Engineer: A target proline lies where the first and third helices of this minibinder meet the site. The target is a DUF3761 domain-containing protein from Chromatiaceae.

Target sequence: MRRFTLVFQLLAAWSILLLADPVWSDPKPHPMIKYGRCPSSYRVSGDYCVPSSRSAFAVEKRGRCPSGYFVSGDYCVAGSRARMAIPKVGRCPSGWTVSGDYCLERR

Starting binder: QKLSKKEKRKLKKVKKIMKKAQKLYDQLVKLLEQKGPSKKQKRQIKRIVKKLYKILKKAIKKYPNFVPSKMWYYYYVVLQFYEFYKKKQ

Modelled complex:
């Protein structure tokens, strides 16, 4: 409880809230290009894999899946504590963590 | 820590771009989730993808230190579609 007053650089803690980005508190599933077998719970729709209401966030599998993800079809599906992952092309964005061929969103 | 006046201006510009990108992205996702899109709707998808790619790429190149995680995410999602449609031409 006293840590809340110490973290009352809480106007500075707005920086922490911004780092947590409330729009991305949980990874949100999205449509993806179908590069083979869609992940479990996704619907095949022409050239796309389309999430259902029960779908977890997923990304294209590029070699080994990133930390916190598991293989499903030709994709990596986020576990319950997984961070947002994007493909690593060159260097990861500032503050993001390298995980194989992916960049994980900073906490 | 306080942002400088120059940094505040850059952040404001990125936020404006992100607001425009959010509207286009929501339209894109809605179209992609439809079953049996019309030929007109398929053309609209391609147009939205191209526009999103261009505005997001430009913002990331111009303001890389001010790009929120959501913009990086939108960029890489859209890039997959952009590259897919470029190969189909």
């Amino acid at each position: 409880m006293r840590r809340f007053t110490l973290v009352f650089q809480l106007l500075a803690a707005w920086s922490i809230l911004l780092l947590a980005d409330p729009v991305w508190s949980d990874p949100k599933p999205h449509p993806m290009i179908k590069y083979g077998r869609c992940p479990s719970s996704y619907r095949v729709s022409g050239d796309y894999c389309v999430p259902s209401s029960r779908s977890a966030f997923a990304v294209e599998k590029r070699g080994r899946c990133p930390s916190g993800y598991f293989v499903s079809g030709d994709y990596c599906v986020a576990g319950s504590r997984a961070r947002m992952a994007i493909p690593k092309v060159g260097r990861c964005p500032s503050g993001w963590t390298v995980s194989g061929d992916y960049c994980l969103e900073r906490r | 820590q306080k942002l400088s006046k120059k940094e505040k201006r850059k952040l404001k510009k990125v936020k404006k771009i992100m607001k425009k990108a959010q509207k286009l992205y929501d339209q894109l996702v809605k179209l992609l989730e439809q079953k049996g899109p019309s030929k007109k709707q398929k053309r609209q998808i391609k147009r939205i993808v191209k526009k999103l790619y261009k505005i997001l790429k430009k913002a990331i190149k111009k303001y890389p230190n001010f790009v929120p995680s959501k913009m990086w995410y939108y960029y890489y999602v859209v890039l997959q579609f952009y590259e897919f449609y470029k190969k189909k031409q």

Analyst: Every structure here is computed, and every outcome is inferred from those structures, never measured.

Engineer: Does the binder bind better with its Leu32 mutated to Val?

Analyst: Yes, it is predicted to, and this becomes the working design. Both side chains reach from helix 1 to target Pro31 and Tyr48, but binder Glu33 now touches that proline too. The shorter valine may let the helix settle closer.

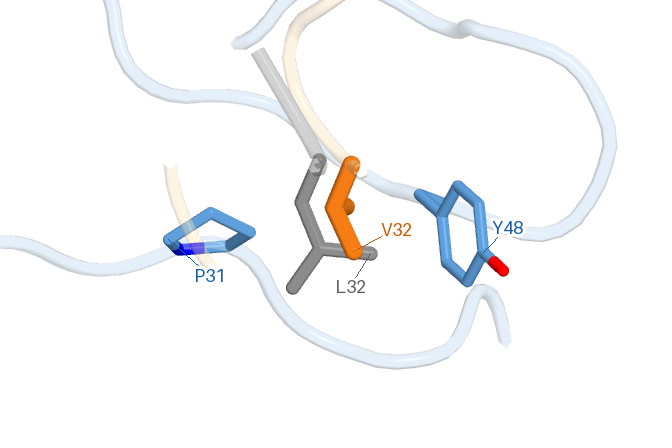
Leu32 to Val beside target Pro31 and Tyr48, with the old side chain gray, the new orange and target residues blue. In every panel, a dashed line is a polar contact in that particular model; the discussion ignores those that don't recur across predictions.

Engineer: Would Ile45 to Lys with Phe81 to Leu help or hurt?

Analyst: Hurt badly, by prediction, leaving no reliable placement for the binder. Phe81 in helix 3 normally rests against target Pro31, Ile33 and Tyr48, while Ile45 in helix 2 only grazes that tyrosine. Losing the ring or adding a charge could each disturb this hydrophobic patch.

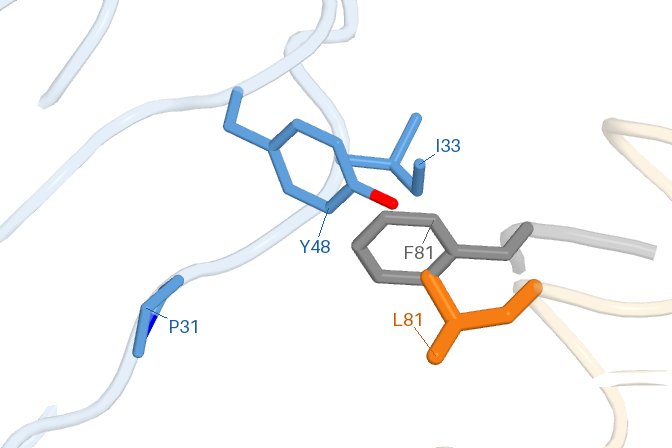
Phe81 to Leu with target Pro31, Ile33 and Tyr48.

Engineer: How would you classify Gln22 to Glu, Val32 to Leu, Gly36 to Asn and Phe84 to Tyr?

Analyst: Affinity-reducing, as modelled. Tyr84 adds a hydrogen bond to target Asp47, and binder positions 22 and 36 make no lasting contact. Binder Glu33 loses target Pro31, so undoing the first step plausibly contributes.

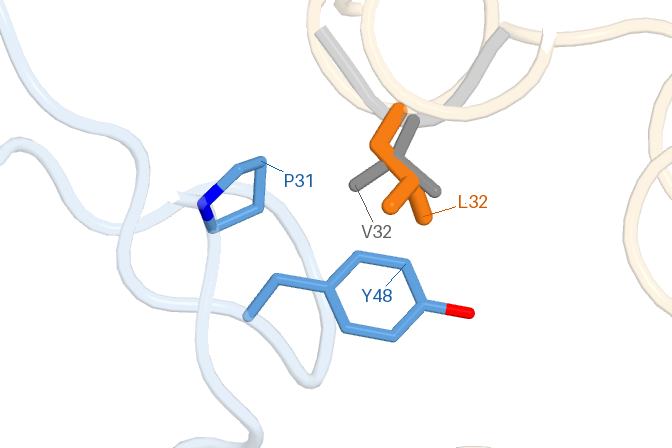
Val32 to Leu with target Pro31 and Tyr48.

Engineer: With Ser69 to Asn and Tyr73 to Val, does it bind more tightly than the working design?

Analyst: Yes, tighter binding is predicted, and both helix 3 mutations carry forward. Asn69 keeps target Trp96 and Glu105 and adds hydrogen bonds to target Arg106. Val73 gives up target His30 and Met84, keeps Pro27 and Phe57, and gains Ile86. Either the amide's reach or a snugger hydrophobic fit could be responsible.

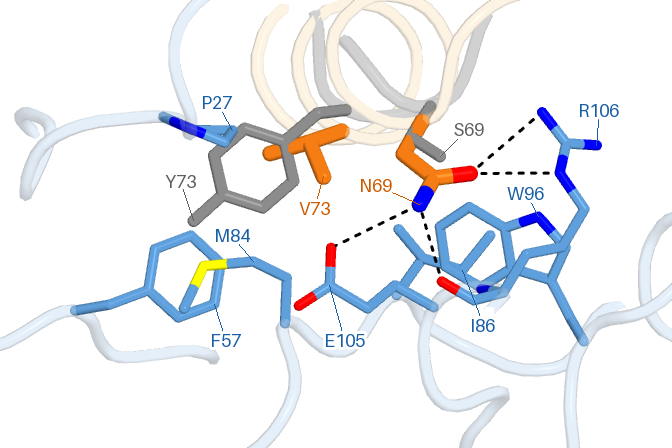
Tyr73 to Val and Ser69 to Asn with target Pro27, Phe57, Ile86, Trp96, Glu105 and Arg106.

Engineer: Would Lys19 to Arg hurt the binder's grip?

Analyst: No, predicted binding holds steady. This helix 1 position gains a salt bridge to target Asp21 and contact with target Val23, yet the added contacts bring no clear benefit. Lysine stays.

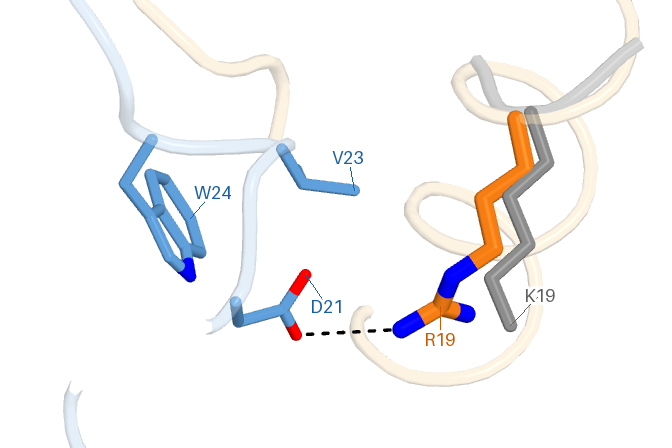
Lys19 to Arg with target Asp21, Val23 and Trp24.

Engineer: Suppose someone mutates Val67 to His. Is that an upgrade?

Analyst: No, a predicted downgrade. This loop residue loses its backbone hydrogen bond to target Arg106 and merely brushes target Trp24. Binder Asn69 also loses its bond to that arginine's backbone, suggesting the loop shifts.

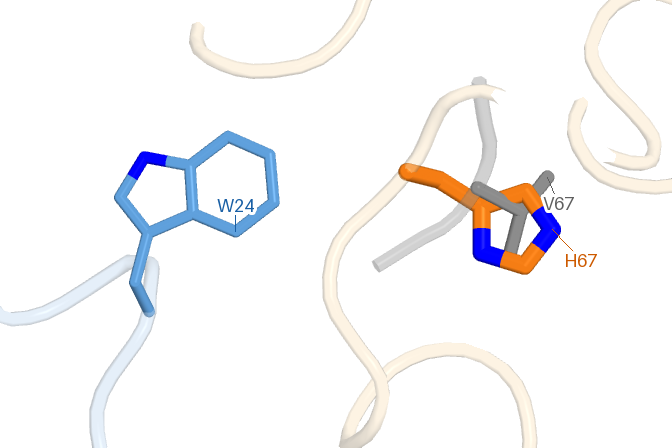
Val67 to His with target Trp24.

Engineer: Does it bind better with Val29 to Thr, Glu33 to Asp, Pro68 to Ala and Asn69 to Gln?

Analyst: No, the prediction is worse. Asp33 gains a salt bridge to target Arg43, but Gln69 trades bonds with target Glu105 and Arg106 for one with Trp96. The longer amide may fit poorly, though this step cannot isolate it.

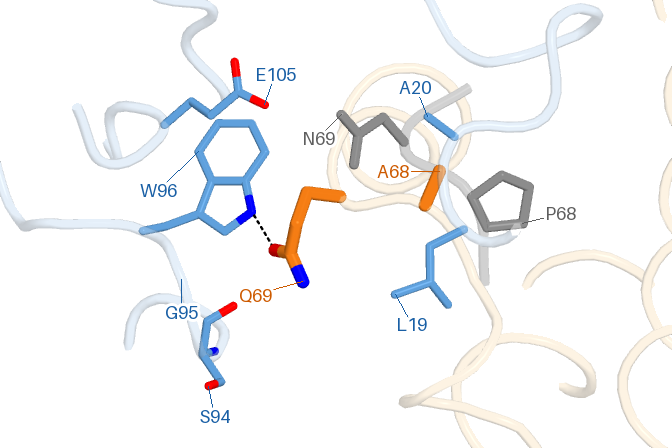
Asn69 to Gln and Pro68 to Ala near target Trp96 and Glu105, with the old binder laid onto the new pose.

Engineer: Would Glu33 to His help or hurt?

Analyst: Neither, really, in the model, so glutamate remains. The hydrogen bond to target Arg43 comes from the binder's backbone, which probably explains the tolerance.

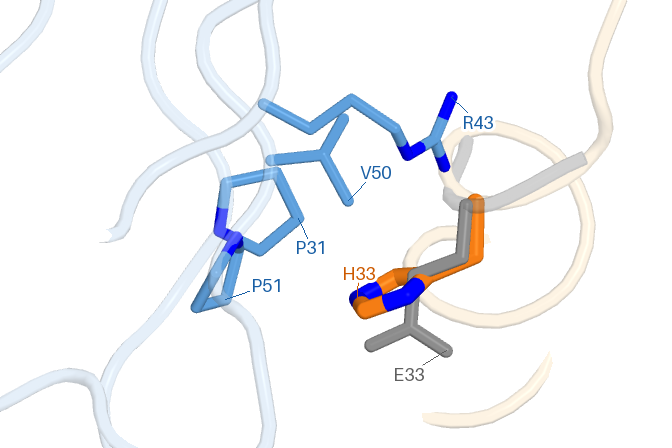
Glu33 to His with target Pro31, Arg43, Val50 and Pro51.

Engineer: Is Gln34 to Lys affinity-enhancing, affinity-reducing or neutral?

Analyst: Computed to be neutral, and not kept. Either residue in this loop only skims target Ser45.

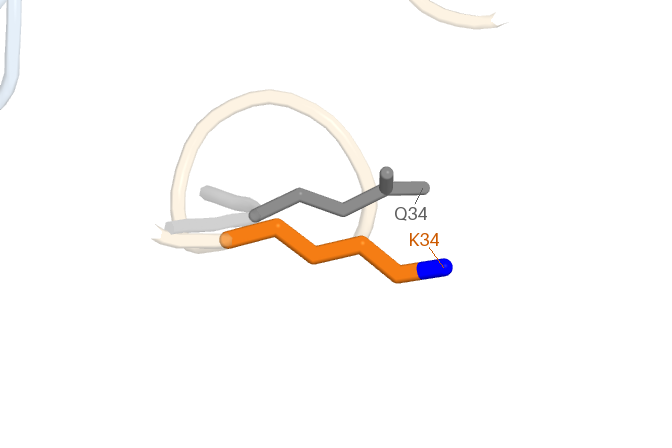
Gln34 to Lys, with no target residue close enough to draw.

Engineer: Do Gln22 to Ile, Gln34 to Glu, Lys70 to Arg and Tyr76 to Trp tighten binding?

Analyst: No, predicted binding is weaker. Arg70 gains hydrogen bonds to the target backbone at Pro22, Val23 and Ser25. However, Trp76 misses target Val89, and binder Gln80 leaves target Ile33 and Tyr35. The lost helix 3 packing may outweigh the new bonds.

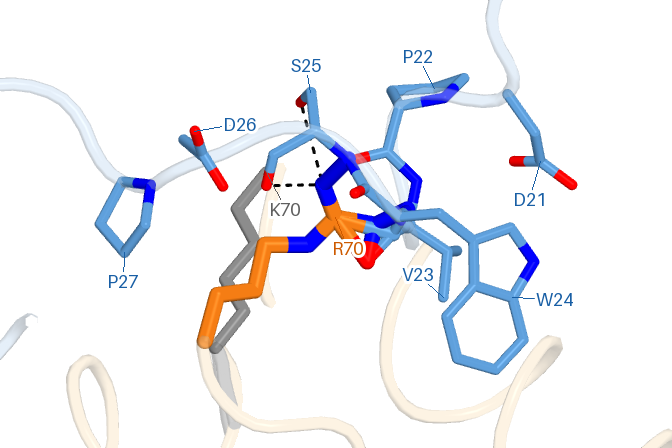
Lys70 to Arg with the target stretch from Asp21 to Pro27.

Engineer: Would Val32 to Ala with Tyr76 to Leu hurt the grip?

Analyst: Yes, it is expected to weaken greatly. Ala32 still meets target Pro31 and Tyr48, while Leu76 keeps target Ile86 and Pro87 but loses Val89. Both side chains shrink, so both may bury less hydrophobic surface.

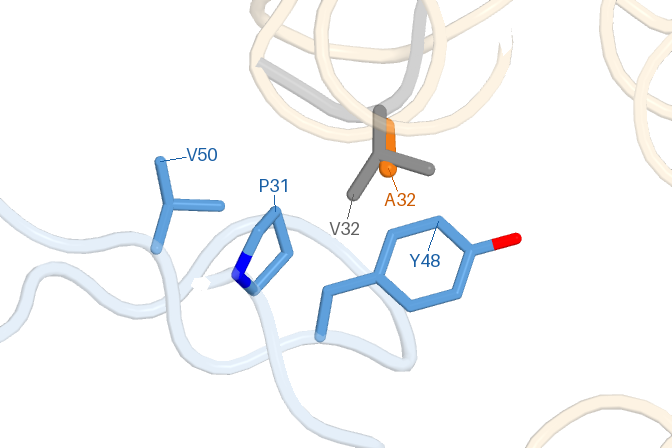
Val32 to Ala with target Pro31, Tyr48 and Val50.

Engineer: Suppose we take Glu33 to Ser, Val67 to Ser, Val77 to Asn and Lys87 to Arg. An upgrade?

Analyst: Yes, a predicted upgrade, and all four join the working design. Asn77 in helix 3 stays against target His30 and adds a hydrogen bond to target Pro31's backbone, which valine's side chain cannot make. Binder Tyr25 also bonds to that histidine. Ser33 keeps the backbone bond to target Arg43, Ser67 lets go of target Arg106, and Arg87 has no lasting contact. Asn77 is a plausible contributor, but is never tested alone.

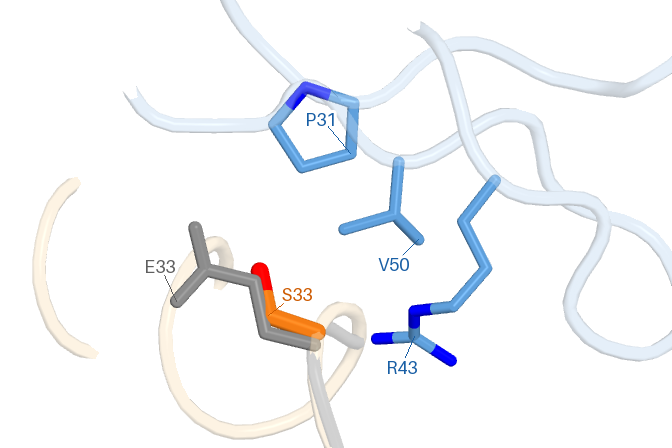
Glu33 to Ser with target Pro31, Arg43 and Val50.

Engineer: Is binding better with Lys70 to Gln?

Analyst: No, it is modelled as about the same, so lysine stays. Glutamine loses target Pro22 and Val23 but keeps Pro27 and bonds to the backbone of Ser25, which may compensate.

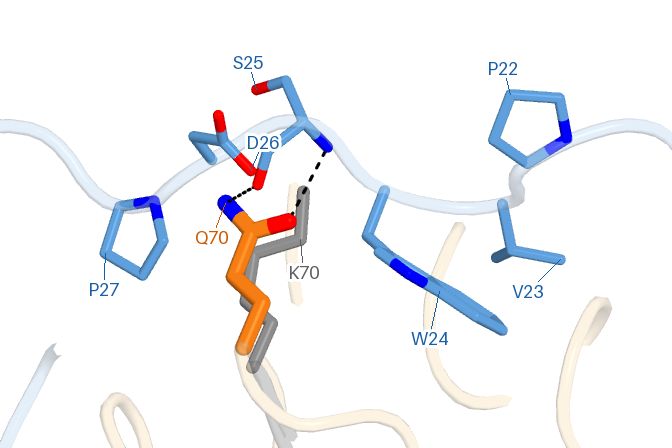
Lys70 to Gln with the target stretch from Pro22 to Pro27.

Engineer: Would Lys15 to Val, Lys19 to Leu, Lys35 to Ala and Asn77 to Lys help or hurt?

Analyst: Hurt, the prediction says. Val15 cannot keep the salt bridge to target Asp21, and Ala35 loses target Arg43. Lys77 bonds to the target backbone at Ala58 instead of Pro31. Any of these could matter.

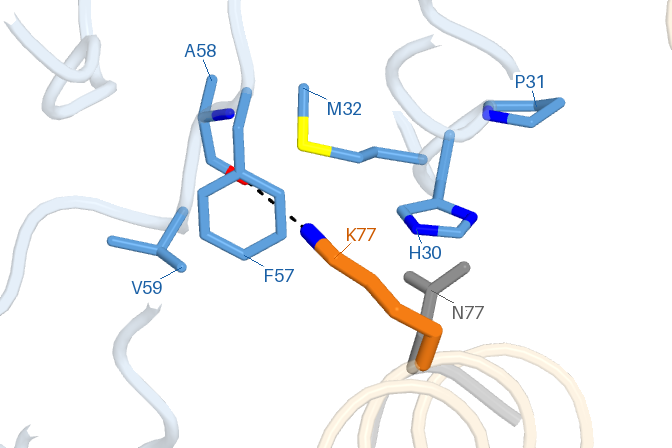
Asn77 to Lys with target His30, Pro31, Phe57 and Ala58.

Engineer: How do you classify Val29 to Lys, Tyr74 to His, Tyr76 to Phe and Phe84 to Leu?

Analyst: Predicted to reduce affinity. Phe76, lacking the hydroxyl, loses target Val89, and Leu84 keeps target Ile33 but loses Asp47. Lys29 also brings a charge near the nonpolar target Pro31. Their effects cannot be separated.

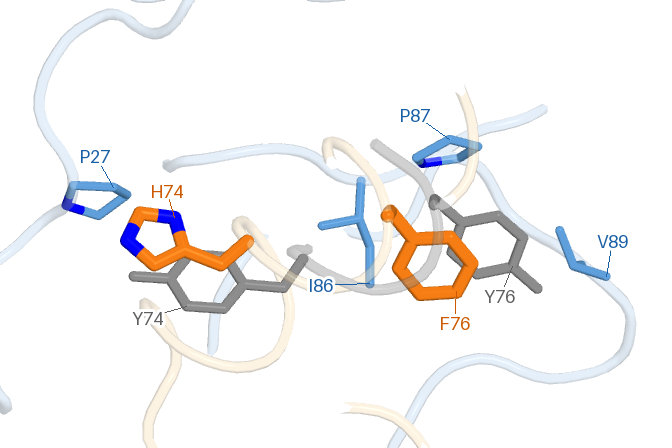
Tyr76 to Phe and Tyr74 to His with target Pro27, Ile86, Pro87 and Val89.

Engineer: Is binding tighter with Ile45 to Tyr, Phe66 to Val, Val73 to Met and Asn77 to Tyr?

Analyst: No, it is computed to be far weaker. Tyr77 loses the bond to target Pro31 and reaches target Phe57, which Met73 no longer touches. Binder Tyr76 also leaves target Pro87, so the bulkier pair may displace helix 3, though the other mutations could disturb the fold.

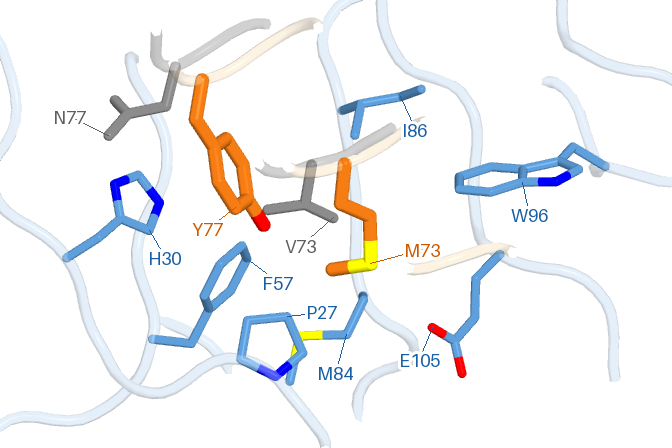
Val73 to Met and Asn77 to Tyr with target Pro27, His30, Phe57, Met84 and Ile86.

Engineer: Which design comes out best overall?

Analyst: The one carrying Leu32 to Val, Glu33 to Ser, Val67 to Ser, Ser69 to Asn, Tyr73 to Val, Val77 to Asn and Lys87 to Arg. It is predicted to bind far better than the start, with a confidently modelled interface.

Final binder: QKLSKKEKRKLKKVKKIMKKAQKLYDQLVKLVSQKGPSKKQKRQIKRIVKKLYKILKKAIKKYPNFSPNKMWVYYYNVLQFYEFYKRKQ

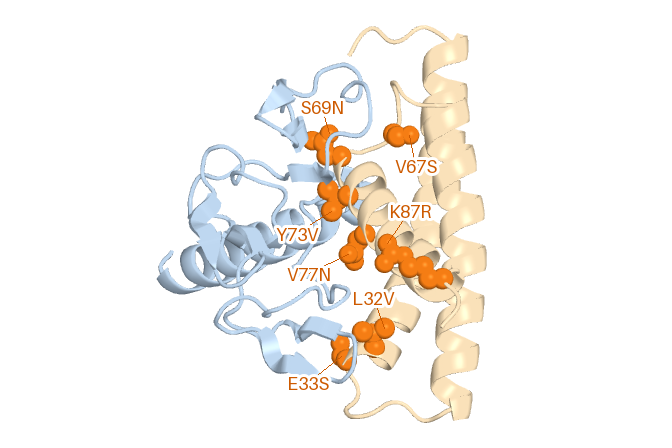
The final complex, target pale blue and binder pale orange, with side chains that differ from the start as orange spheres.

Engineer: So what does this target want from a binder?

Analyst: The predictions favor hydrophobic cover over target Pro31, Ile33 and Tyr48, supplied by valines at binder positions 29 and 32 and phenylalanines at 81 and 84. Of the kept mutations, only Val32 shows its benefit alone.

Along helix 3, they favor a short amide at 69 against target Trp96 and Glu105, a compact valine at 73 against target Phe57 and Ile86, tyrosine at 76 reaching target Val89, and asparagine at 77 bonding to target Pro31's backbone. Binder Trp72 and Tyr85 also hold the interface, but are never varied.

The predictions disfavor histidine at binder position 67 and, with less certainty because the mutations come in groups, replacing Tyr76, shrinking Val32 or Phe81, and adding bulk at 73 and 77. Extra contacts with the target stretch from Asp21 to Ser25 do not by themselves promise better predicted binding.